Varying an antibody against a polymerase beta nucleotidyltransferase domain

The surface this antibody covers is assembled from separate stretches of its target, a polymerase beta nucleotidyltransferase domain-containing protein. A loop near the N-terminus presents an arginine beside a phenylalanine. Next to it, a short helix runs into a glycine-containing loop with an accessible backbone. Toward the C-terminus, another helix leads into a strand that mixes hydrophobic side chains with an aspartate.

The target sequence is: MSLPDKNRFGLTARDMQTLREIFDQYPEVKTVVVFGSRAKGTFAAGSDIDLAIMDRLKSEDVIRRIKSALDDSTLPYFVDLVGYHFLQDAAFKEHIDRVGVDLFCRGN

The starting antibody Fv is: VH: QVQLVQSGAEVKKPGASVKVSCKAFGYTDTTNQYHWVRQAPGQGLEWVGWIIFFTEKTNYAQKFQGRVTMTRDTSISTAYMELSRLRSDDTAVYYCARENLLLLGEFIWGQGTMVTVSS VL: DIQMTQSPSSVSASVGDRVTIACRASESIGIFLNWYQQRPGKAPQLLIYAPSSLQSGVPSRFSGSGSGTDFTLTINSLQPEDFATYYCQQGIFLILTFGGGTKLEIK

Predicted structure:
């Protein structure tokens, strides 16, 4: 896959479709943000995909289920998925606030 | 076949504000990032900031923090940049440019808006 | 803050010449380097992205190369419409930084 076939985050249309199909199975998830190196543009080939669910969720069960679906998918990358409102580390939340870029967003 | 059309030239006095608009034609996707870039006469390009059209998230260059506000109106596909407390060195052509973060190579510029700040 | 240094600041050349323009970033920007062409009195237009991919409609006489900190734009066999100002631009850390520009003038 040549570089011109990848988006700003280094992901192909197929990668984006896989991500979208998985997240779309969870209607309570409306806003997913990419952070870390892929958001900043400093990623290397094979870098993890760092994602945050920005919605206020009832529990972390949705996160664990999505993470399992991502692990079982055809994505060629590891996905580090967190729930923003479950994070205790203020510096980590500040990082996401500062560098996070919407990967997709429903109805807002 | 996206086209960005900006509002017309403005002449302002020091201390005033200016609001420049940038209307998109032929496209309604909400995942795009709008940049504002200015160019003083005879000078290079200077980034002012961006707004994500769908969420209204903004990021301003540090030089403009506290003086610039970027907004948008999704119903008319229009982005705005407002610059306050104008001074003579804000005289420049102000460009909007739309970038699609999901498809590299989609980066479209408006025609520019001349803003002249003089007493 | 990332600084983008563009050289030369101007170059005089003739139709048919080959011209190379350099752009250096103060730290690695990976592949997030764009080149823009700006004709007198016009808005800039994206020419090259991802630093070697040509924008749709850009003639093959334009090419870009580089990665990390050092990038070049090459124009083979200059045409009259190529006399313009060229800017490099980086986009990491969610900001844009432009080089100072290179004015390409007819000799």
């Amino acid at each position: 896959m040549s570089l011109p076939d990848k988006n700003r985050f280094g992901l192909t249309a197929r990668d984006m479709q896989t991500l979208r199909e998985i997240f779309d199975q969870y209607p309570e998830v409306k806003t997913v943000v990419v952070f870390g190196s892929r958001a900043k543009g400093t990623f290397a080939a094979g870098s993890d995909i760092d994602l945050a669910i920005m919605d206020r969720l009832k529990s972390e069960d949705v996160i664990r289920r999505i993470k399992s679906a991502l692990d079982d998918s055809t994505l060629p990358y590891f996905v580090d998925l967190v729930g923003y409102h479950f994070l205790q580390d203020a510096a980590f939340k500040e990082h996401i606030d500062r560098v996070g870029v919407d990967l997709f967003c429903r109805g807002n | 076949q996206v086209q960005l059309v900006q509002s017309g030239a403005e002449v302002k006095k020091p201390g005033a504000s200016v609001k420049v608009s940038c209307k998109a034609f032929g496209y309604t996707d909400t995942t795009n990032q709008y940049h504002w870039v200015r160019q003083a006469p005879g000078q290079g390009l200077e980034w002012v900031g961006w707004i994500i059209f769908f969420t209204e998230k903004t990021n301003y260059a540090q030089k403009f923090q506290g003086r610039v506000t970027m907004t948008r109106d999704t119903s008319i596909s229009t982005a705005y940049m407002e610059l306050s407390r104008l001074r003579s060195d804000d005289t420049a052509v102000y460009y909007c440019a739309r970038e699609n973060l999901l498809l590299l190579g989609e980066f479209i510029w408006g025609q520019g808006t001349m803003v002249t700040v003089s007493s | 803050d990332i600084q983008m240094t563009q050289s030369p600041s101007s170059v005089s050349a003739s139709v048919g010449d080959r011209v190379t323009i350099a752009c250096r970033a103060s730290e690695s920007i990976g592949i997030f380097l764009n080149w823009y062409q700006q004709r007198p009195g016009k808005a800039p237009q994206l020419l090259i992205y991802a630093p070697s991919s040509l924008q749709s409609g850009v003639p093959s006489r334009f090419s870009g190369s580089g990665s990390g900190t050092d990038f070049t734009l090459t124009i083979n066999s200059l045409q009259p419409e190529d006399f313009a100002t060229y800017y490099c631009q980086q986009g990491i850390f969610l900001i844009l930084t432009f080089g100072g520009g290179t004015k390409l003038e007819i000799k």

HC and LC mark the antibody's heavy and light chains, and residues without a prefix belong to the target. Numbering is sequential along each chain. All structures and outcomes here are computed, and none has been checked by experiment.

At the start, the HC CDR-H3 loop lays leucines against N7, R8 and F9, while CDR-H2 reaches the region around D102. The light chain covers K40 through F43 and also meets R8. Each trial alters the best design so far, the incumbent, and is compared with it.

Trial 1 makes the change LC L94W in CDR-L3, and the variant ranks far lower. The leucine rests against V99 and V101, a natural hydrophobic match. With tryptophan, no reliable arrangement of the complex emerges, so there are no new contacts to inspect. The indole may simply be too large for this spot. The starting design remains the incumbent.

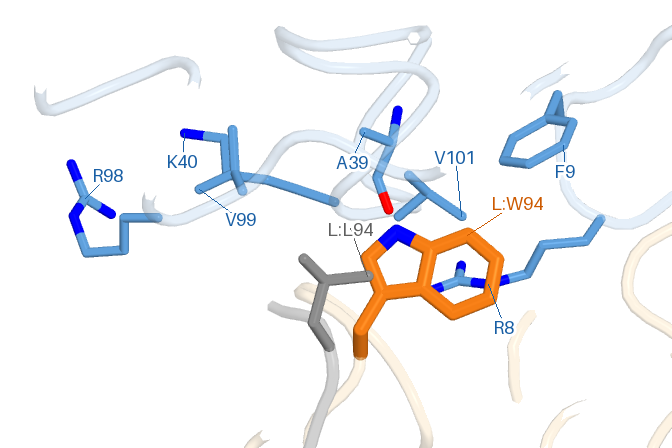
LC L94W is laid onto the earlier design's pose, with the old side chain in gray, the new one in orange and target residues including K40, V99 and V101 in blue. Only one of the repeated predictions is pictured each time, with dashes for its possible hydrogen bonds; some don't hold up in repeat predictions, and the text doesn't count them.

Trial 2 combines HC K57R/LC G30N, and predicted binding is stronger. In CDR-H2, the lysine hydrogen-bonds to the backbone of D97 and G100. Arginine, with its broader array of donors, keeps those bonds and also reaches I96. In CDR-L1, the glycine has no lasting contact, whereas asparagine bonds to the backbone of G41 and F43. HC I52 also settles against D102. Either change could be responsible, and both are carried forward.

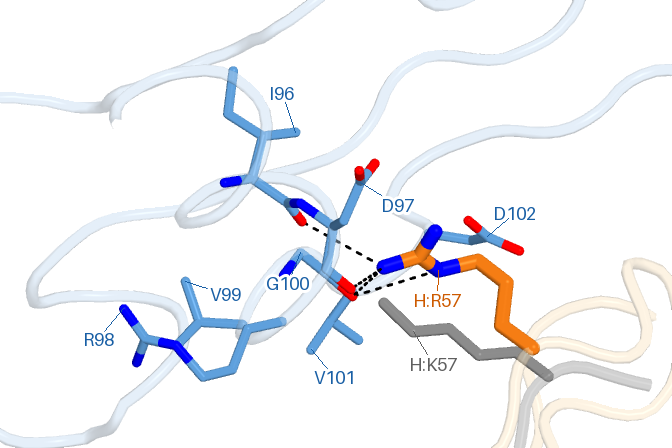
HC K57R is shown beside I96, D97 and G100.

Trial 3 introduces HC L101I in CDR-H3, which underperforms in silico. Leucine touches R8, F9 and V101, and its backbone bonds to that of R8. Isoleucine lies against V101 and D102 instead. HC Q33 gains a hydrogen bond to R8, but LC G91 loses its own. Branching next to the backbone may keep the loop from seating against R8 and F9, even with the hydrophobicity preserved. Leucine stays.

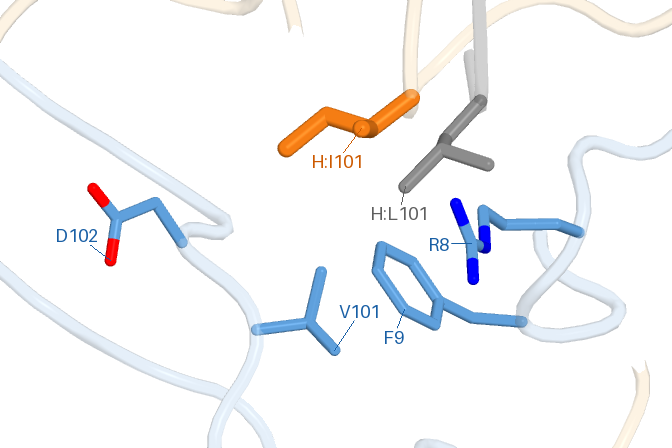
HC L101I appears with R8, F9, V101 and D102.

Trial 4 tests HC T31I in CDR-H1 and ranks about level with the incumbent. Threonine only grazes L103 and C105, while isoleucine makes fuller contact with D102 and L103. Meanwhile, HC L101 and HC L102 lose touch with F9, and the latter with M16 too. The local gain and the more distant losses may cancel, and the change is not kept.

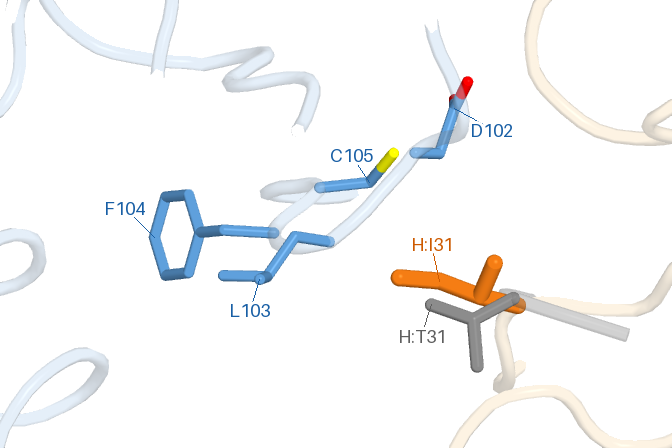
HC T31I is drawn alongside the target stretch from D102 to C105.

Trial 5 pairs HC R57K/LC F32A, giving a far poorer predicted binder. In the incumbent, the arginine bonds to the backbone of I96, D97 and G100, and the CDR-L1 phenylalanine lies against R8, G41 and F43. The variant cannot be placed on the target with confidence. Since the starting design accommodates lysine, suspicion falls on the missing aromatic ring, although the trial does not isolate it. Both changes are dropped.

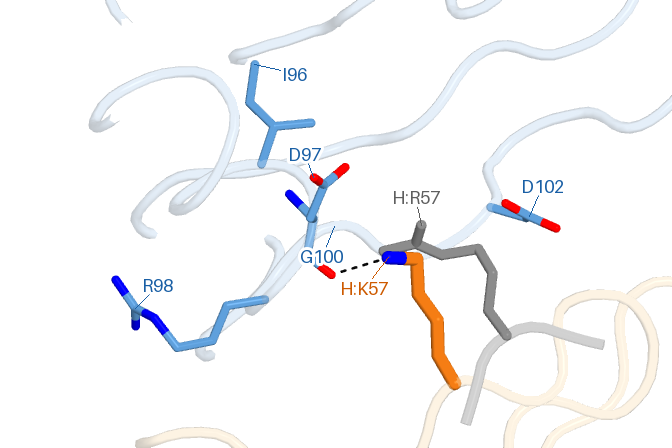
HC R57K is shown near I96, D97, G100 and D102.

Trial 6, HC L101R, is predicted to diminish binding sharply. Arginine retains contact with V101 and bonds to the D102 backbone, but gives up leucine's hold on R8 and F9. The bonds from HC R57 to I96 and from LC N30 to G41 also disappear. A positive side chain is plausibly a poor neighbor for the positive R8, and the incumbent stands.

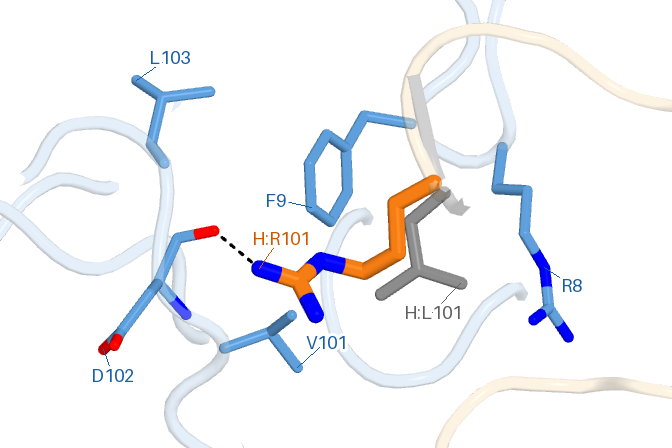
HC L101R appears among R8, F9, V101 and D102.

Trial 7 places LC F93E in CDR-L3, and predicted binding is essentially unchanged. The ring's contacts with K40 and T42 go, as does the contact between HC L102 and F9, but the main-chain hydrogen bond with K40 survives. That bond needs no particular side chain, which may explain why so different a residue is tolerated. Glutamate forms no salt bridge with K40, and phenylalanine is retained.

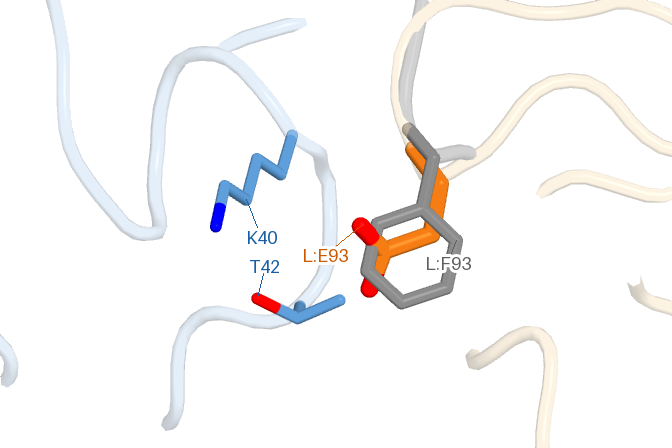
LC F93E is drawn with K40 and T42.

Trial 8 brings HC I52T to CDR-H2 and outperforms the incumbent in silico. Isoleucine touches V101 and D102, while the smaller threonine touches only V101. Around it, HC W50 now meets V101, the HC F54 backbone bonds to D102, and HC R57 gains a salt bridge with D97 while losing its bond to G100. Trimming the side chain seems to let its neighbors fit the target more closely. This variant becomes the incumbent.

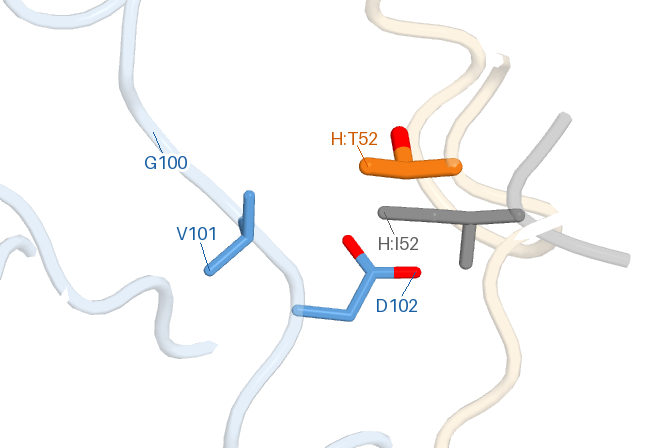
HC I52T is shown next to G100, V101 and D102.

Trial 9 changes the same position with HC T52K, and predicted binding is much weaker. Where threonine rests on V101, lysine merely brushes G100, V101 and D102. HC W50 leaves V101, and HC F54 loses both its bond to D102 and its contact with C105. A long, charged chain probably disrupts the close fit that threonine allows. Threonine stays.

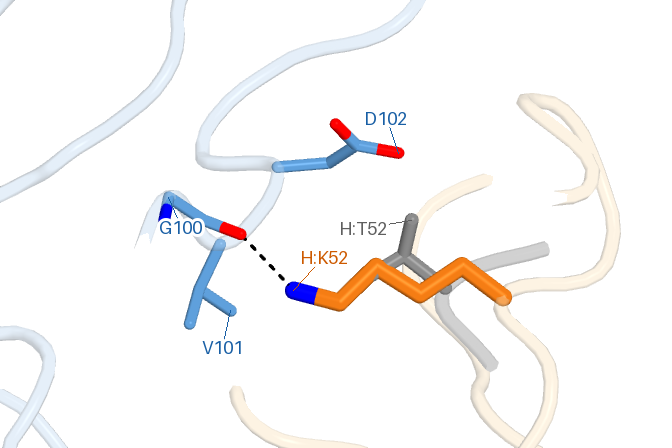
HC T52K appears beside G100, V101 and D102.

Trial 10 tries LC I92W in CDR-L3, which ranks far lower. Both side chains lie against G41 and T42. Elsewhere, HC W50 loses V101 and HC R57 regains its bond to the G100 backbone. These modest shifts do not explain so large a drop, though the indole's bulk is a possible cause. The change is discarded.

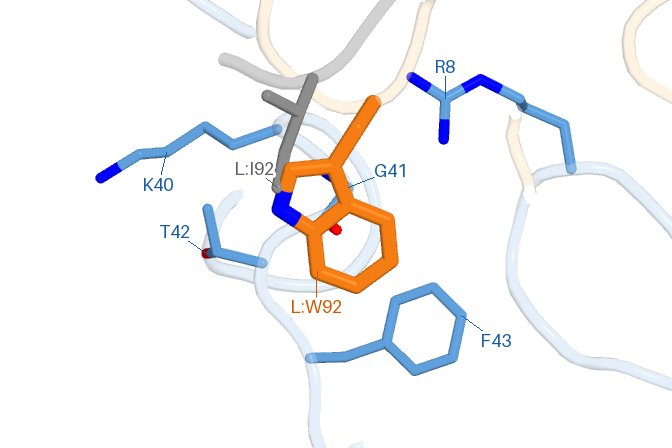
LC I92W is drawn with R8 and the target stretch from K40 to F43.

Trial 11, LC L94P, is predicted to boost binding. Leucine in the incumbent contacts A39, K40, V99 and V101, while proline only skims R98 and V99. The gains lie elsewhere: HC N59 bonds to the R98 backbone, LC N30 bonds to the F43 backbone, and LC F93 trades T42 for R8. Proline restricts its own backbone, so it may hold CDR-L3 in a shape that helps the surrounding residues engage. It is carried forward.

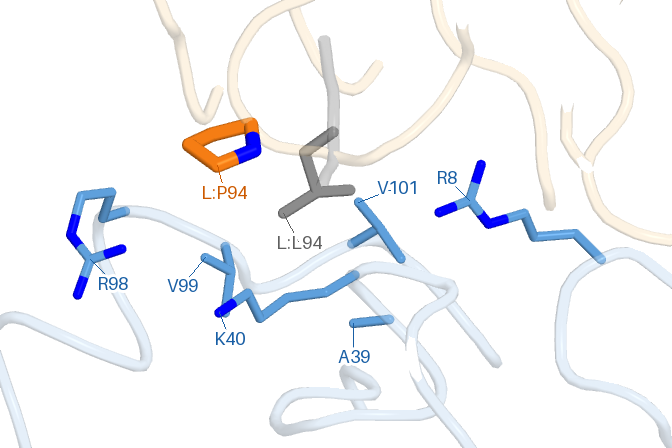
LC L94P is shown with A39, K40, R98, V99 and V101.

Trial 12 joins HC T52I/LC P94S and underperforms badly in silico. Isoleucine contacts D102 in place of V101, and serine makes only glancing contacts. LC F93 recovers T42, but HC W50 leaves V101, and the bonds from HC F54 to D102 and HC T31 to L103 vanish. This partly reverses the gains of trial 8, though losing proline's rigidity could also contribute. Neither change is kept.

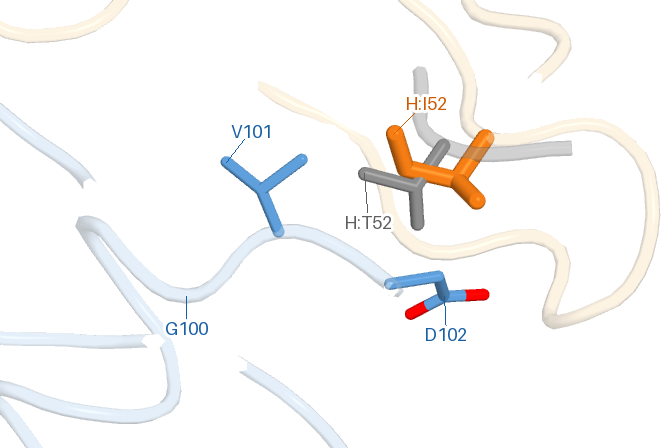
HC T52I appears with G100, V101 and D102.

Trial 13 substitutes LC I92F, and the result is a much poorer predicted binder. Isoleucine touches G41 and T42, but phenylalanine keeps only T42. LC N30 loses its bond to F43 and LC F93 leaves R8, while new contacts form at L103 and V99. Together with the tryptophan result, this suggests that aromatic bulk fits poorly against this target loop. Isoleucine remains.

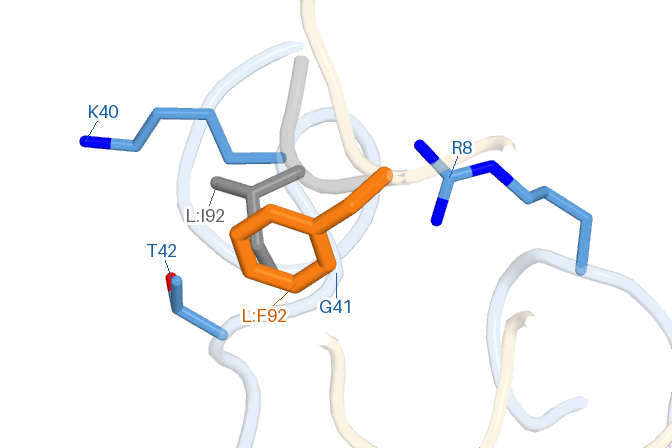
LC I92F is drawn near R8, K40, G41 and T42.

Trial 14 applies HC L101K/LC G91Y, and the variant ranks far below the incumbent. Lysine still touches R8 and V101, but loses F9 and the main-chain bond, and brings its positive charge close to R8. The CDR-L3 tyrosine preserves glycine's backbone bond to R8. Salt bridges form from HC E99 to R8 and HC R57 to D102, yet HC W50 and HC T52 both leave V101. Repulsion is a plausible culprit, as is tyrosine's bulk, and both changes are dropped.

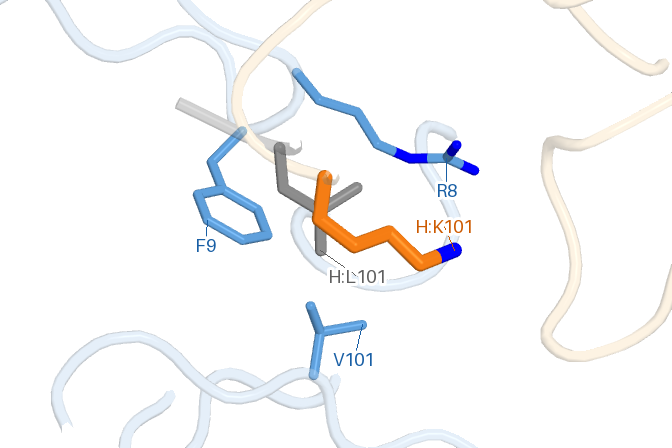
HC L101K is shown with R8, F9 and V101.

Trial 15 makes HC F54L/L101D, and predicted binding is far weaker. In the incumbent, HC F54 rests on C105 and bonds through its backbone to D102, while HC L101 spans R8, F9 and V101. The variant yields no trustworthy model of the complex. Burying aspartate beside F9 and V101 could be costly despite the nearby R8, but that cannot be separated from the loss of the ring. The incumbent holds.

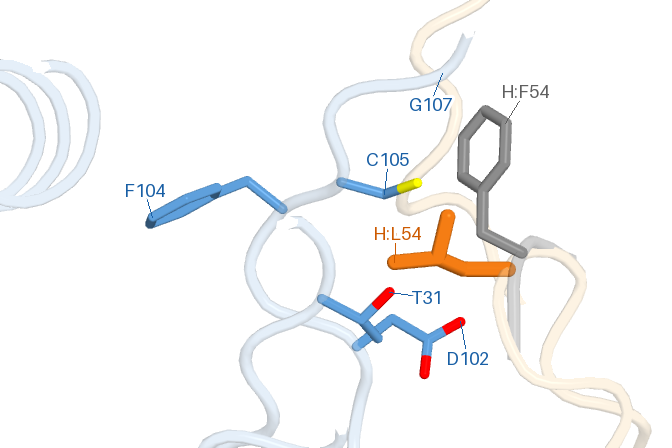
HC F54L appears beside D102, F104 and C105.

Trial 16 tests HC T31S, which leaves the ranking about the same. Threonine now leans on D102 and bonds to the L103 backbone. Serine keeps the hydroxyl and bonds to the backbone of both residues, while HC R57 loses its backbone bond to D97. The methyl group appears to matter little, and threonine stays.

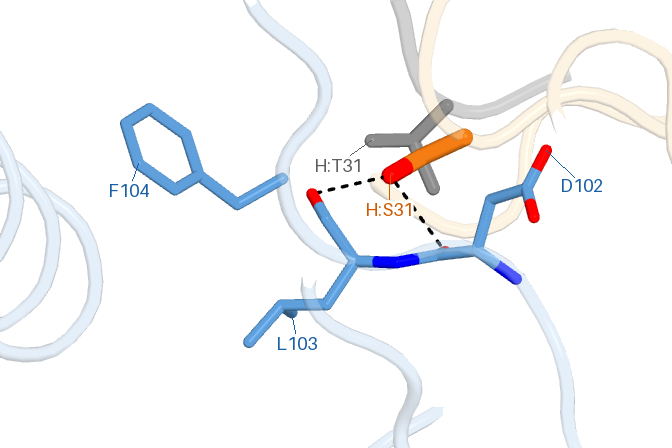
HC T31S is drawn with D102, L103 and F104.

Trial 17 introduces LC F32Q and ranks lower. Phenylalanine covers R8, G41 and F43, whereas glutamine touches G41 and bonds to the R8 backbone. The antibody shifts on the target: HC Q33 and HC E99 gain polar contacts with R8, but HC W50 leaves V101, and the bonds from HC R57 to I96 and HC N59 to R98 break. The flat ring may help set the antibody's orientation, and it is retained.

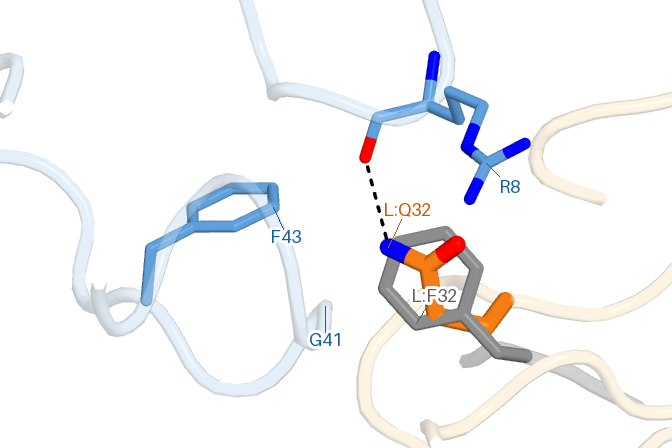
LC F32Q is shown with R8, G41 and F43.

The best design overall is the one from trial 11. It carries HC I52T/K57R and LC G30N/L94P, ranks far higher than the start, and has a confidently predicted interface.

Its sequence is: VH: QVQLVQSGAEVKKPGASVKVSCKAFGYTDTTNQYHWVRQAPGQGLEWVGWITFFTERTNYAQKFQGRVTMTRDTSISTAYMELSRLRSDDTAVYYCARENLLLLGEFIWGQGTMVTVSS VL: DIQMTQSPSSVSASVGDRVTIACRASESINIFLNWYQQRPGKAPQLLIYAPSSLQSGVPSRFSGSGSGTDFTLTINSLQPEDFATYYCQQGIFPILTFGGGTKLEIK

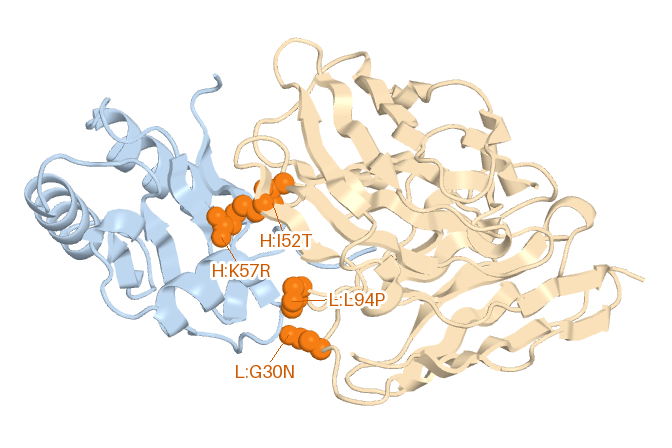
The whole final complex shows the target in pale blue and the antibody in pale orange, with side chains that differ from the start as orange spheres.

Around R8 and F9, the predictions favor hydrophobic side chains supported by backbone hydrogen bonds. HC L101 is central, and even isoleucine falls short there. HC L102 and HC L104 extend that cover, and the aromatic LC F32 links R8 to G41 and F43. Along K40 through F43, the favored design uses the amide of LC N30, the aliphatic LC I92 and the backbone of LC F93, with proline at LC 94.

From I96 to C105, the predictions favor a small threonine at HC 52, with HC W50 on V101, HC F54 on C105, and hydrogen bonds from HC T55, HC R57 and HC N59. HC 31 and LC 93 tolerate the substitutions tried. The changes to avoid are charge at HC 101, a long charged chain at HC 52, aromatic rings at LC 92, tryptophan at LC 94 and removal of the ring at LC 32. In these models, the target rewards side chains that let their neighbors fit, even when they make less contact themselves.